Nanobody design against a Bacillaceae NADPH-dependent FMN reductase

The target is an NADPH-dependent FMN reductase from Bacillaceae, or possibly one domain of it. The site is a helix near the N-terminus, together with the following strand and nearby residues. All structures and binding effects here are model predictions and should not be taken as experimental results.

Target sequence: MKIAVISGTLVGSKPAVLAIQAVERLKQKNIEVVYINFKDYEFEFCDGRSIEEYNKDTKDLICLLEDVQGFIISTSILHGLIPGILKNFFEVMPMSIFRNKIFGYIASAGNEKHYLAIEYSLKPLASYLNAISLPKYVLSLSSDFNKSGEIINEGIVTEIEELVNNIIHTASNISA

Starting nanobody (VHH): EVQLVESGGGLVQAGGSLRLSCVASGISFSHLLNAWYRQPPGNERDWVATIHLKVTVKADSVKGRFTVSRDNAKNTLYLQMNSLEPEDTATYYCWDSQYDIWGQGTLVTVSS

A model of the two together, with the target as the first chain:
């Protein structure tokens, strides 16, 4: 079983901190992990060209993701919505990468009401891609971190562990 | 060929400090997700700390005592271990996510 963990933003370090917690929980369960941080990639905007015409970074992502069973998407919430780069990622990647795959979500937000970006943006988008969203997700707030960017609310770590267990269980039942 | 070689293990008294090194050959660490794990005698491997770019994350058991760092010019991953306790006795392993490769390990023994 292979699970992708995506730090799906160019803004802030908190989504990467949360994503790495998920990576290490997956590794502790002997799951093969593909870790992707959008800060390592230069994406081109979706403009209707064929996949072969995109840059190397875009094509490398397609190769890395084509055989994963699930995605944990860790992102920031910007102006109440998902970051533009994350939306563009879903526009550029072939739909076949996501079809029948399990999506789990982690969001770093400034406001409790930012769960709406998950429920009204990410989950509907995943449904359109024929992906399966886990119903429970992790929403972290600025108060869950100290000034050094470390997690100080251990409840968030517990929620990430639960999310990891849920994606493993759900992906195992679909692969069988 | 990609290889990871750990060093710097040894015997140290409780309360002491030790620095582990992991030198990579055949790859460059600069943009990779790399971690330290440890295996206490008779137990499973436990996660210690992870670094990617400038972001570091640590297990709760080592928080405030251990620091992971990377020197890209030397292609070397470090683990600085302070305030060592007997429970830190383990073989310490370096890991690379891109190749899913482990080093041979270096033994750390903390005496009371």
């Amino acid at each position: 079983m292979k699970i992708a963990v995506i730090s799906g933003t160019l803004v802030g370090s908190k989504p990467a901190v949360l994503a790495i917690q998920a990576v290490e929980r997956l590794k502790q369960k002997n799951i093969e992990v593909v870790y992707i941080n959008f800060k390592d990639y230069e994406f081109e905007f979706c403009d209707g060209r064929s996949i072969e015409e995109y840059n190397k970074d875009t094509k490398d992502l397609i190769c890395l993701l084509e055989d994963v069973q699930g995605f944990i998407i860790s992102t920031s919430i910007l102006h109440g919505l998902i970051p533009g780069i994350l939306k563009n990622f879903f526009e550029v990647m072939p739909m076949s990468i996501f079809r029948n795959k399990i999506f789990g979500y982690i969001a770093s937000a400034g406001n409790e009401k930012h769960y709406l970006a998950i429920e009204y943006s990410l989950k509907p988008l995943a449904s359109y891609l024929n992906a399966i969203s886990l119903p429970k997700y992790v929403l972290s707030l600025s108060s869950d971190f100290n000034k050094s960017g470390e997690i100080i609310n251990e409840g968030i770590v517990t929620e990430i562990e639960e999310l990891v267990n849920n994606i493993i269980h759900t992906a195992s039942n679909i692969s069988a | 060929e990609v290889q990871l070689v750990e060093s710097g293990g040894g015997l140290v008294q409780a309360g002491g400090s030790l620095r582990l090194s992991c030198v990579a050959s055949g790859i460059s660490f600069s943009h990779l997700l790399n971690a330290w794990y440890r295996q206490p005698p008779g137990n499973e491997r436990d996660w210690v700390a992870t670094i990617h770019l400038k972001v570091t994350v640590k297990a709760d058991s080592v928080k405030g005592r251990f620091t992971v760092s990377r020197d890209n010019a030397k292609n070397t991953l470090y683990l600085q271990m302070n305030s060592l306790e007997p429970e830190d006795t383990a073989t310490y392993y370096c890991w690379d996510s891109q190749y899913d490769i482990w080093g041979q390990g270096t033994l750390v023994t903390v005496s009371s």

Residues are numbered sequentially along each chain, not by an antibody scheme. Each mutant is built on and compared with the baseline, the best design so far, which at first is the starting nanobody.

1. His31Arg in CDR1 and His52Glu in CDR2 replace two histidines that hydrogen-bond to target Asp40; His52 also rests against target Tyr35 and Asn37. Together they are predicted to loosen binding greatly, and no reliable complex emerges. Removing both partners of Asp40 may be costly, but the two effects cannot be separated.

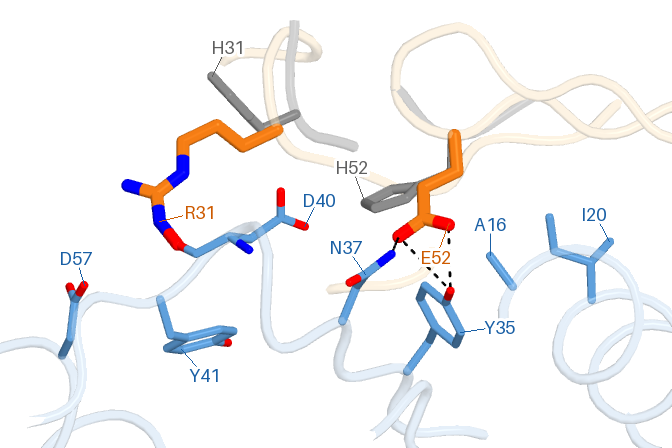
His31Arg and His52Glu near target Tyr35, Asn37 and Asp40, with old side chains gray, new ones orange and target residues blue. Throughout, dashed lines are the polar contacts of just the one model drawn; the discussion ignores those that don't recur across predictions.

2. Leu33Glu changes a CDR1 residue that lies against target Tyr35. This mutant is expected to bind far less tightly than the baseline, and its position on the target is uncertain. A carboxylate probably suits neither this largely nonpolar spot nor nearby target Glu24.

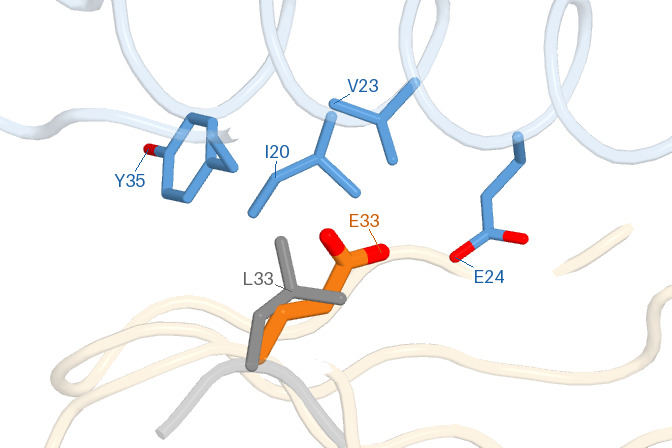
Leu33Glu, overlaid on the baseline pose, with target Ile20, Val23, Glu24 and Tyr35.

3. Leu33Ala, Thr50Asn and Asp100Gly span all three CDRs. Leu33 touches target Tyr35, Thr50 contacts target Ile20 and hydrogen-bonds to Glu24, and Asp100 forms a salt bridge with target Lys27. Predicted binding deteriorates sharply, with no dependable pose. Disturbing three contact points at once may be too much.

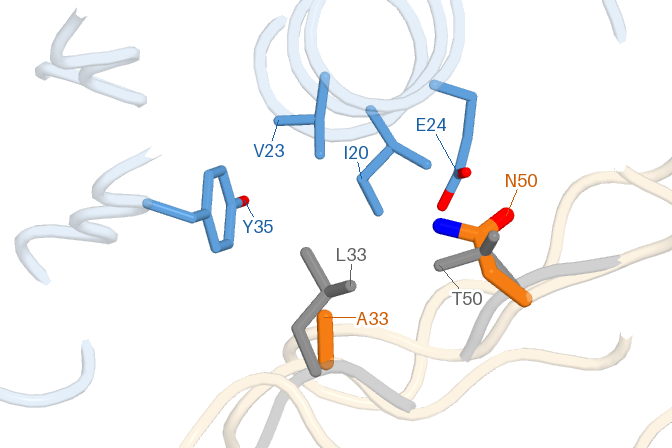
Thr50Asn and Leu33Ala, overlaid on the baseline pose, with target Ile20, Val23, Glu24 and Tyr35.

4. Leu53Phe and Lys58Glu alter CDR2, where Leu53 grazes target Lys39 and Asp40, and Lys58 grazes target Gln21 and Glu150. The mutant binds much more weakly in the model, which cannot place it with confidence. Such light contacts explain little, though Glu58 might be repelled by target Glu150.

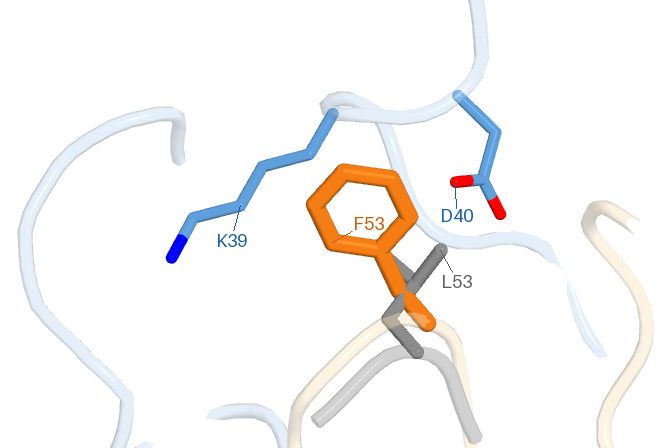
Leu53Phe beside target Lys39 and Asp40.

5. Leu32Gly removes a CDR1 side chain with no consistent target contact. Relative to the baseline, it is predicted to bind far better. The Gly32 backbone hydrogen-bonds to target Asp40, His31 shifts its bond from that residue's side chain to its backbone, and Leu33 reaches target Ile20, although His52 and Val57 each lose a contact. Glycine's flexibility probably lets the loop settle closer. This mutant becomes the baseline.

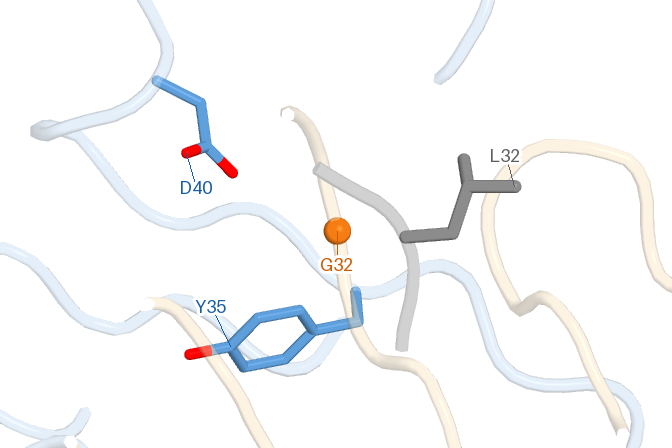
Leu32Gly with target Tyr35 and Asp40.

6. Ser97Tyr enlarges a CDR3 residue that has no steady partner on the target. Computed binding falls far below the baseline. Tyr97 lies along target Val33, Val34 and Tyr35 and hydrogen-bonds to their backbone, but His31 and Gly32 lose their hold on target Asp40. The new contacts seem to come at the expense of CDR1, and the mutation is dropped.

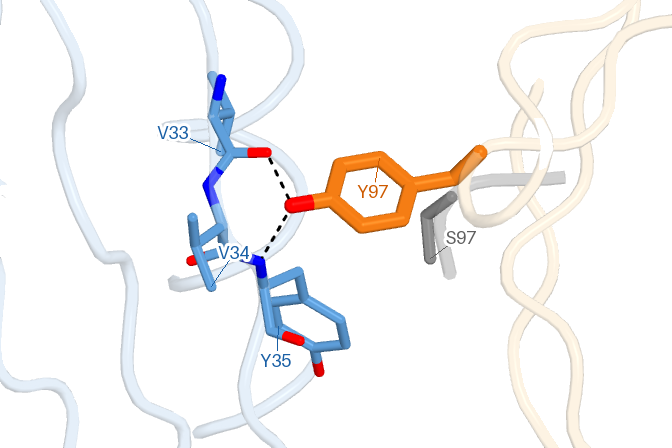
Ser97Tyr with target Val33, Val34 and Tyr35.

7. His52Asp and Leu53His change adjacent CDR2 residues. His52 hydrogen-bonds to target Asn37 and Asp40, while Leu53 leans on target Lys39. The pair is predicted to tighten binding. Asp52 hydrogen-bonds to target Tyr35 and Asn37, His53 takes over the bond to Asp40 while still touching Lys39, and framework Trp47 gains a bond to target Glu24. The wider polar network plausibly outweighs the like charges of Asp52 and target Asp40. Both mutations join the baseline, though neither can be credited alone.

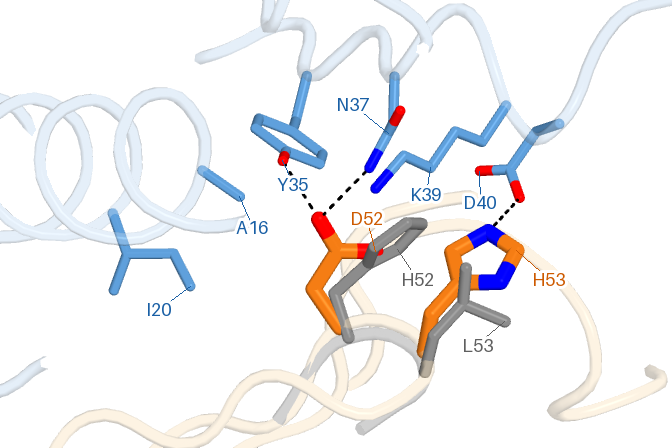
His52Asp and Leu53His with target Tyr35, Asn37, Lys39 and Asp40.

8. Ser97Tyr is now made on this baseline, where Ser97 just brushes target Tyr35. The mutant is expected to bind less tightly. Tyr97 again follows the backbone of target residues 33 to 35, and Gly32 again loses its bond to target Asp40. The same trade appears to be at work, and the baseline stands.

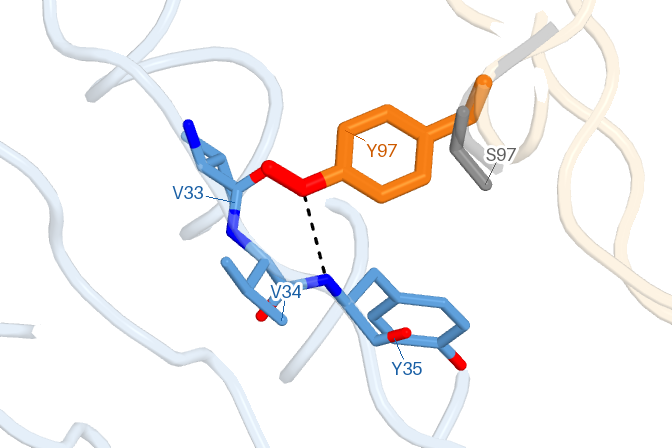
Ser97Tyr beside the target strand at Val33, Val34 and Tyr35.

9. Leu33Tyr, Ser97Tyr and Gln98Lys combine CDR1 and CDR3 changes. Leu33 sits against target Ile20, Val23 and Tyr35, Ser97 skims Tyr35, and Gln98 has no regular contact. Predicted binding improves, and all three are carried forward. Tyr33 keeps the leucine's contacts and adds a hydrogen bond to target Glu24. Tyr97 now engages only target Tyr35, and Lys98 has no steady partner. Lys58 pairs with target Glu150, and Lys63 bonds to the backbone of target Ile151. Gly32 still loses its bond to target Asp40, but these gains may compensate.

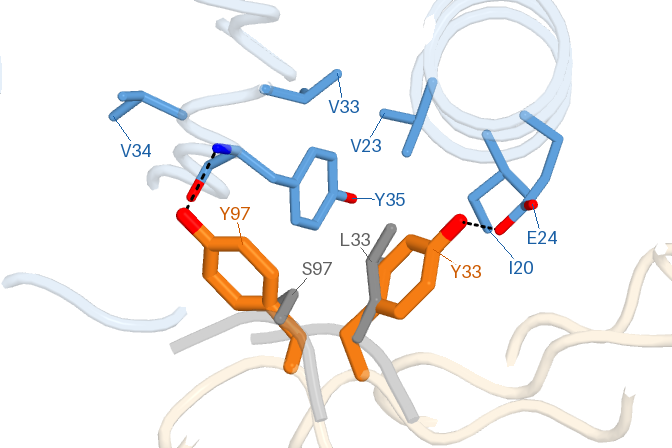
Leu33Tyr and Ser97Tyr with target Ile20, Val23, Glu24, Val33, Val34 and Tyr35.

10. Tyr33Ala removes the ring that contacts target Ile20, Val23 and Tyr35, and the hydrogen bond to Glu24. The mutant is modelled to bind more weakly and is set aside. Ala33 touches only target Tyr35. Tyr97 picks up target Val23 and Glu24, apparently filling part of the vacancy, which may limit the loss.

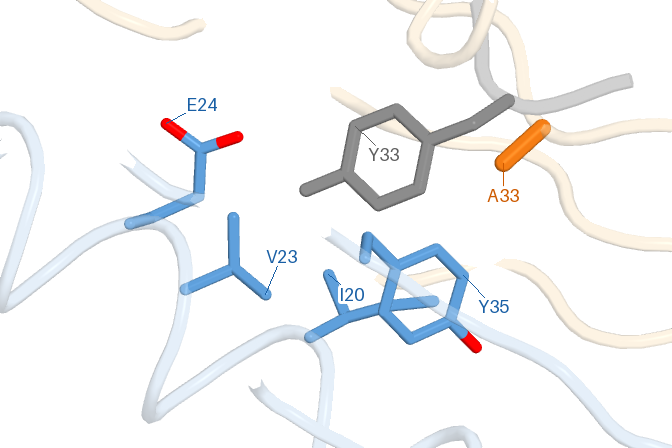
Tyr33Ala with target Ile20, Val23, Glu24 and Tyr35.

11. Tyr33Phe deletes the hydroxyl from the residue bonded to target Glu24, and Asp52Ser replaces the partner of target Tyr35 and Asn37. Relative to the baseline, predicted binding is far worse. Phe33 keeps target Ile20 and Tyr35 but loses Val23 and Glu24, while Ser52 makes only glancing contacts. The lost hydrogen bonds are a likely cause, despite a new one from Thr50 to target Glu24, but each mutation's share is unknown.

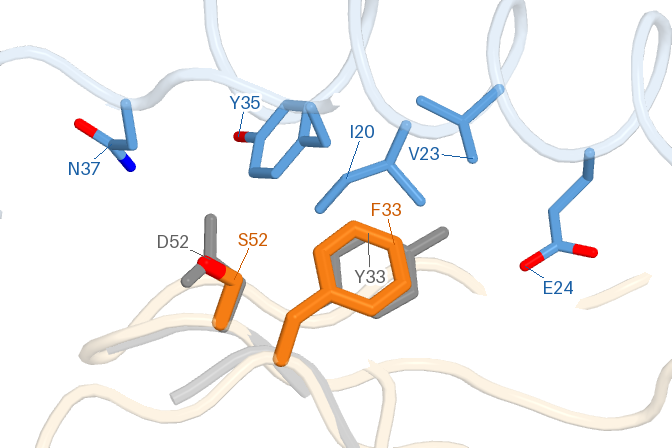
Tyr33Phe and Asp52Ser with target Ile20, Val23, Glu24, Tyr35 and Asn37.

12. Tyr97Thr shortens the residue that rests on target Tyr35 and hydrogen-bonds to its backbone. Computed binding declines from the baseline. Thr97 hardly reaches Tyr35, and no other contacts change. This suggests that Tyr97 is useful in its present setting, although it hurts in mutants 6 and 8.

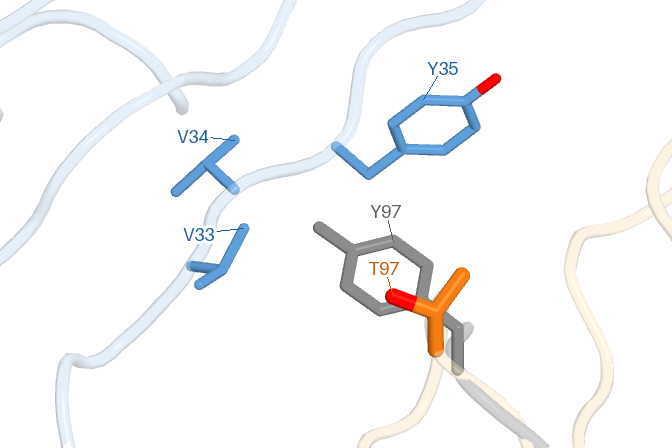
Tyr97Thr with target Val33, Val34 and Tyr35.

13. Tyr33Ile puts a branched aliphatic residue in place of the ring that links target Ile20, Val23, Glu24 and Tyr35. The mutation is predicted to loosen binding severely. Ile33 retains only target Tyr35, and framework Tyr37 loses its packing against target Glu24 and Lys27. Isoleucine may fare worse than alanine because it lacks tyrosine's reach yet leaves Tyr97 no room to step in.

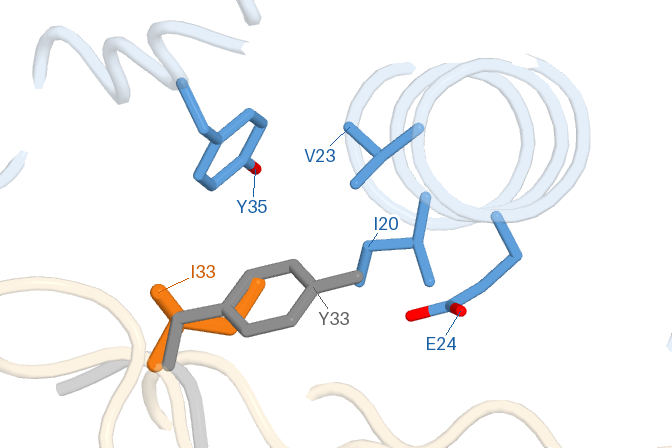
Tyr33Ile with target Ile20, Val23, Glu24 and Tyr35.

14. Val55Ser and Val57Gln make two CDR2 positions polar. Val55 covers target Ser13, Ala16 and Val17, and Val57 covers target Val17, Ile20 and Gln21. The mutant is expected to bind far less tightly than the baseline. Ser55 is left with faint contacts, and Gln57 keeps only target Val17. This mostly hydrophobic helix face probably needs nonpolar partners.

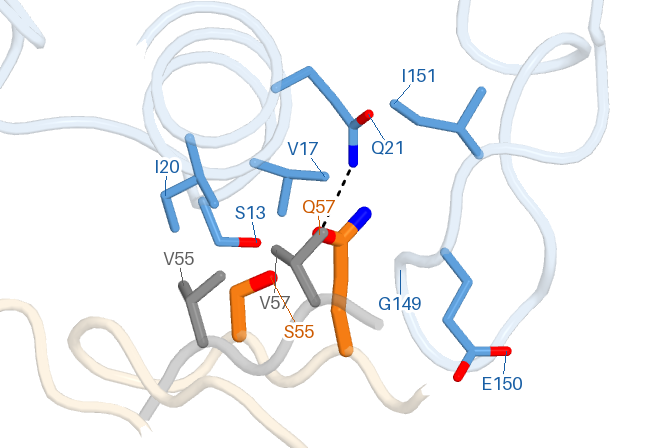
Val55Ser and Val57Gln with target Ser13, Val17, Ile20, Gln21 and Glu150.

15. Tyr33Leu, Val55Pro and Val57Pro replace the tyrosine bonded to target Glu24 and both valines flanking target Val17. Predicted binding deteriorates greatly, and no credible pose is found. Leucine serves at position 33 in earlier baselines, so distortion of CDR2 by the prolines is a plausible but untested cause.

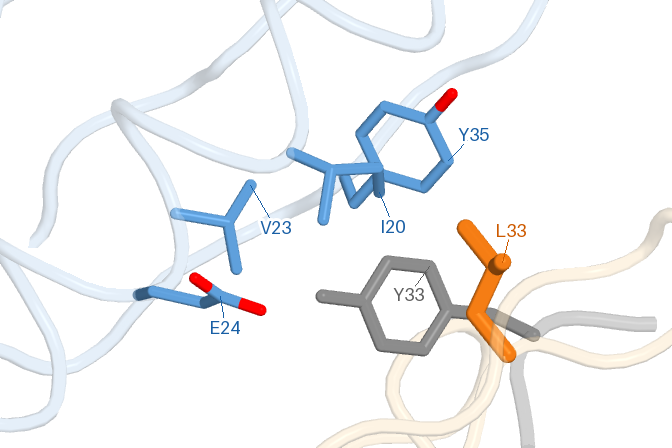
Tyr33Leu with target Ile20, Val23, Glu24 and Tyr35.

16. Tyr33Asn, Asp52Asn and Val55Leu alter the residues that meet target Ile20 to Glu24, Tyr35 and Asn37, and Ser13 to Val17, respectively. This mutant binds much more weakly in the model and has no trustworthy pose. Losing the Tyr33 ring probably contributes, as in mutants 10 and 13, but the other two effects are unresolved.

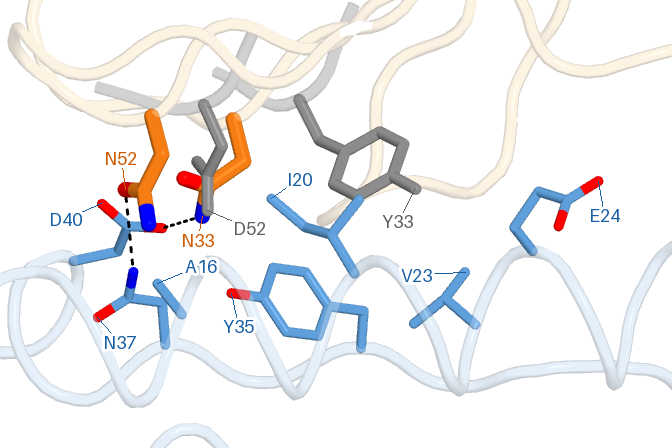
Tyr33Asn and Asp52Asn with target Ile20, Glu24, Tyr35, Asn37 and Asp40.

The best design is mutant 9, carrying Leu32Gly, Leu33Tyr, His52Asp, Leu53His, Ser97Tyr and Gln98Lys. It is predicted to bind far better than the starting nanobody, with a confidently modelled interface.

Final sequence: EVQLVESGGGLVQAGGSLRLSCVASGISFSHGYNAWYRQPPGNERDWVATIDHKVTVKADSVKGRFTVSRDNAKNTLYLQMNSLEPEDTATYYCWDYKYDIWGQGTLVTVSS

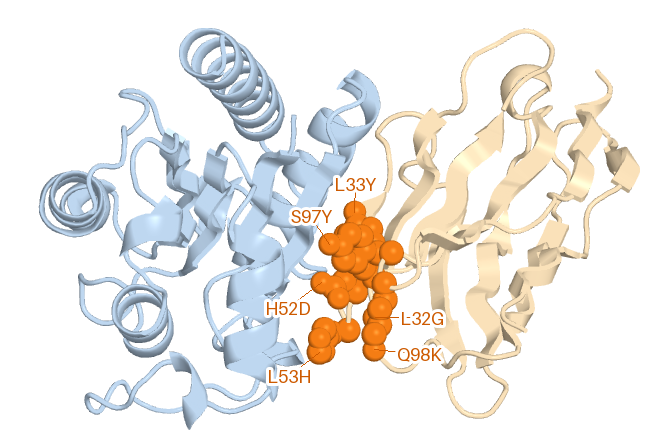
The final complex, with the target pale blue, the nanobody pale orange and side chains that differ from the start as orange spheres.

The predictions favor a binder that covers the target's hydrophobic helix face and hydrogen-bonds around its edges. Binder position 33 does best as tyrosine, which reaches target Ile20, Val23 and Tyr35 while bonding to Glu24. Compact nonpolar residues at binder positions 55 and 57 suit the patch around target Val17, and glycine is preferred to leucine at 32. Binder Asp52 and His53 together supply polar partners for target Tyr35, Asn37 and Asp40. Tyrosine at binder position 97 is favored only alongside Tyr33 and Lys98.

Binder Tyr37, Trp47, Thr50 and Trp95 line the helix from target Ile20 to Lys27, while Lys58 and Lys63 meet target Glu150 and Ile151; none is tested alone. The predictions argue against acidic, small or branched residues at binder position 33, and against paired polar residues or prolines at 55 and 57. They also caution against adding a bulky side chain for its contacts alone, since it can cost others elsewhere.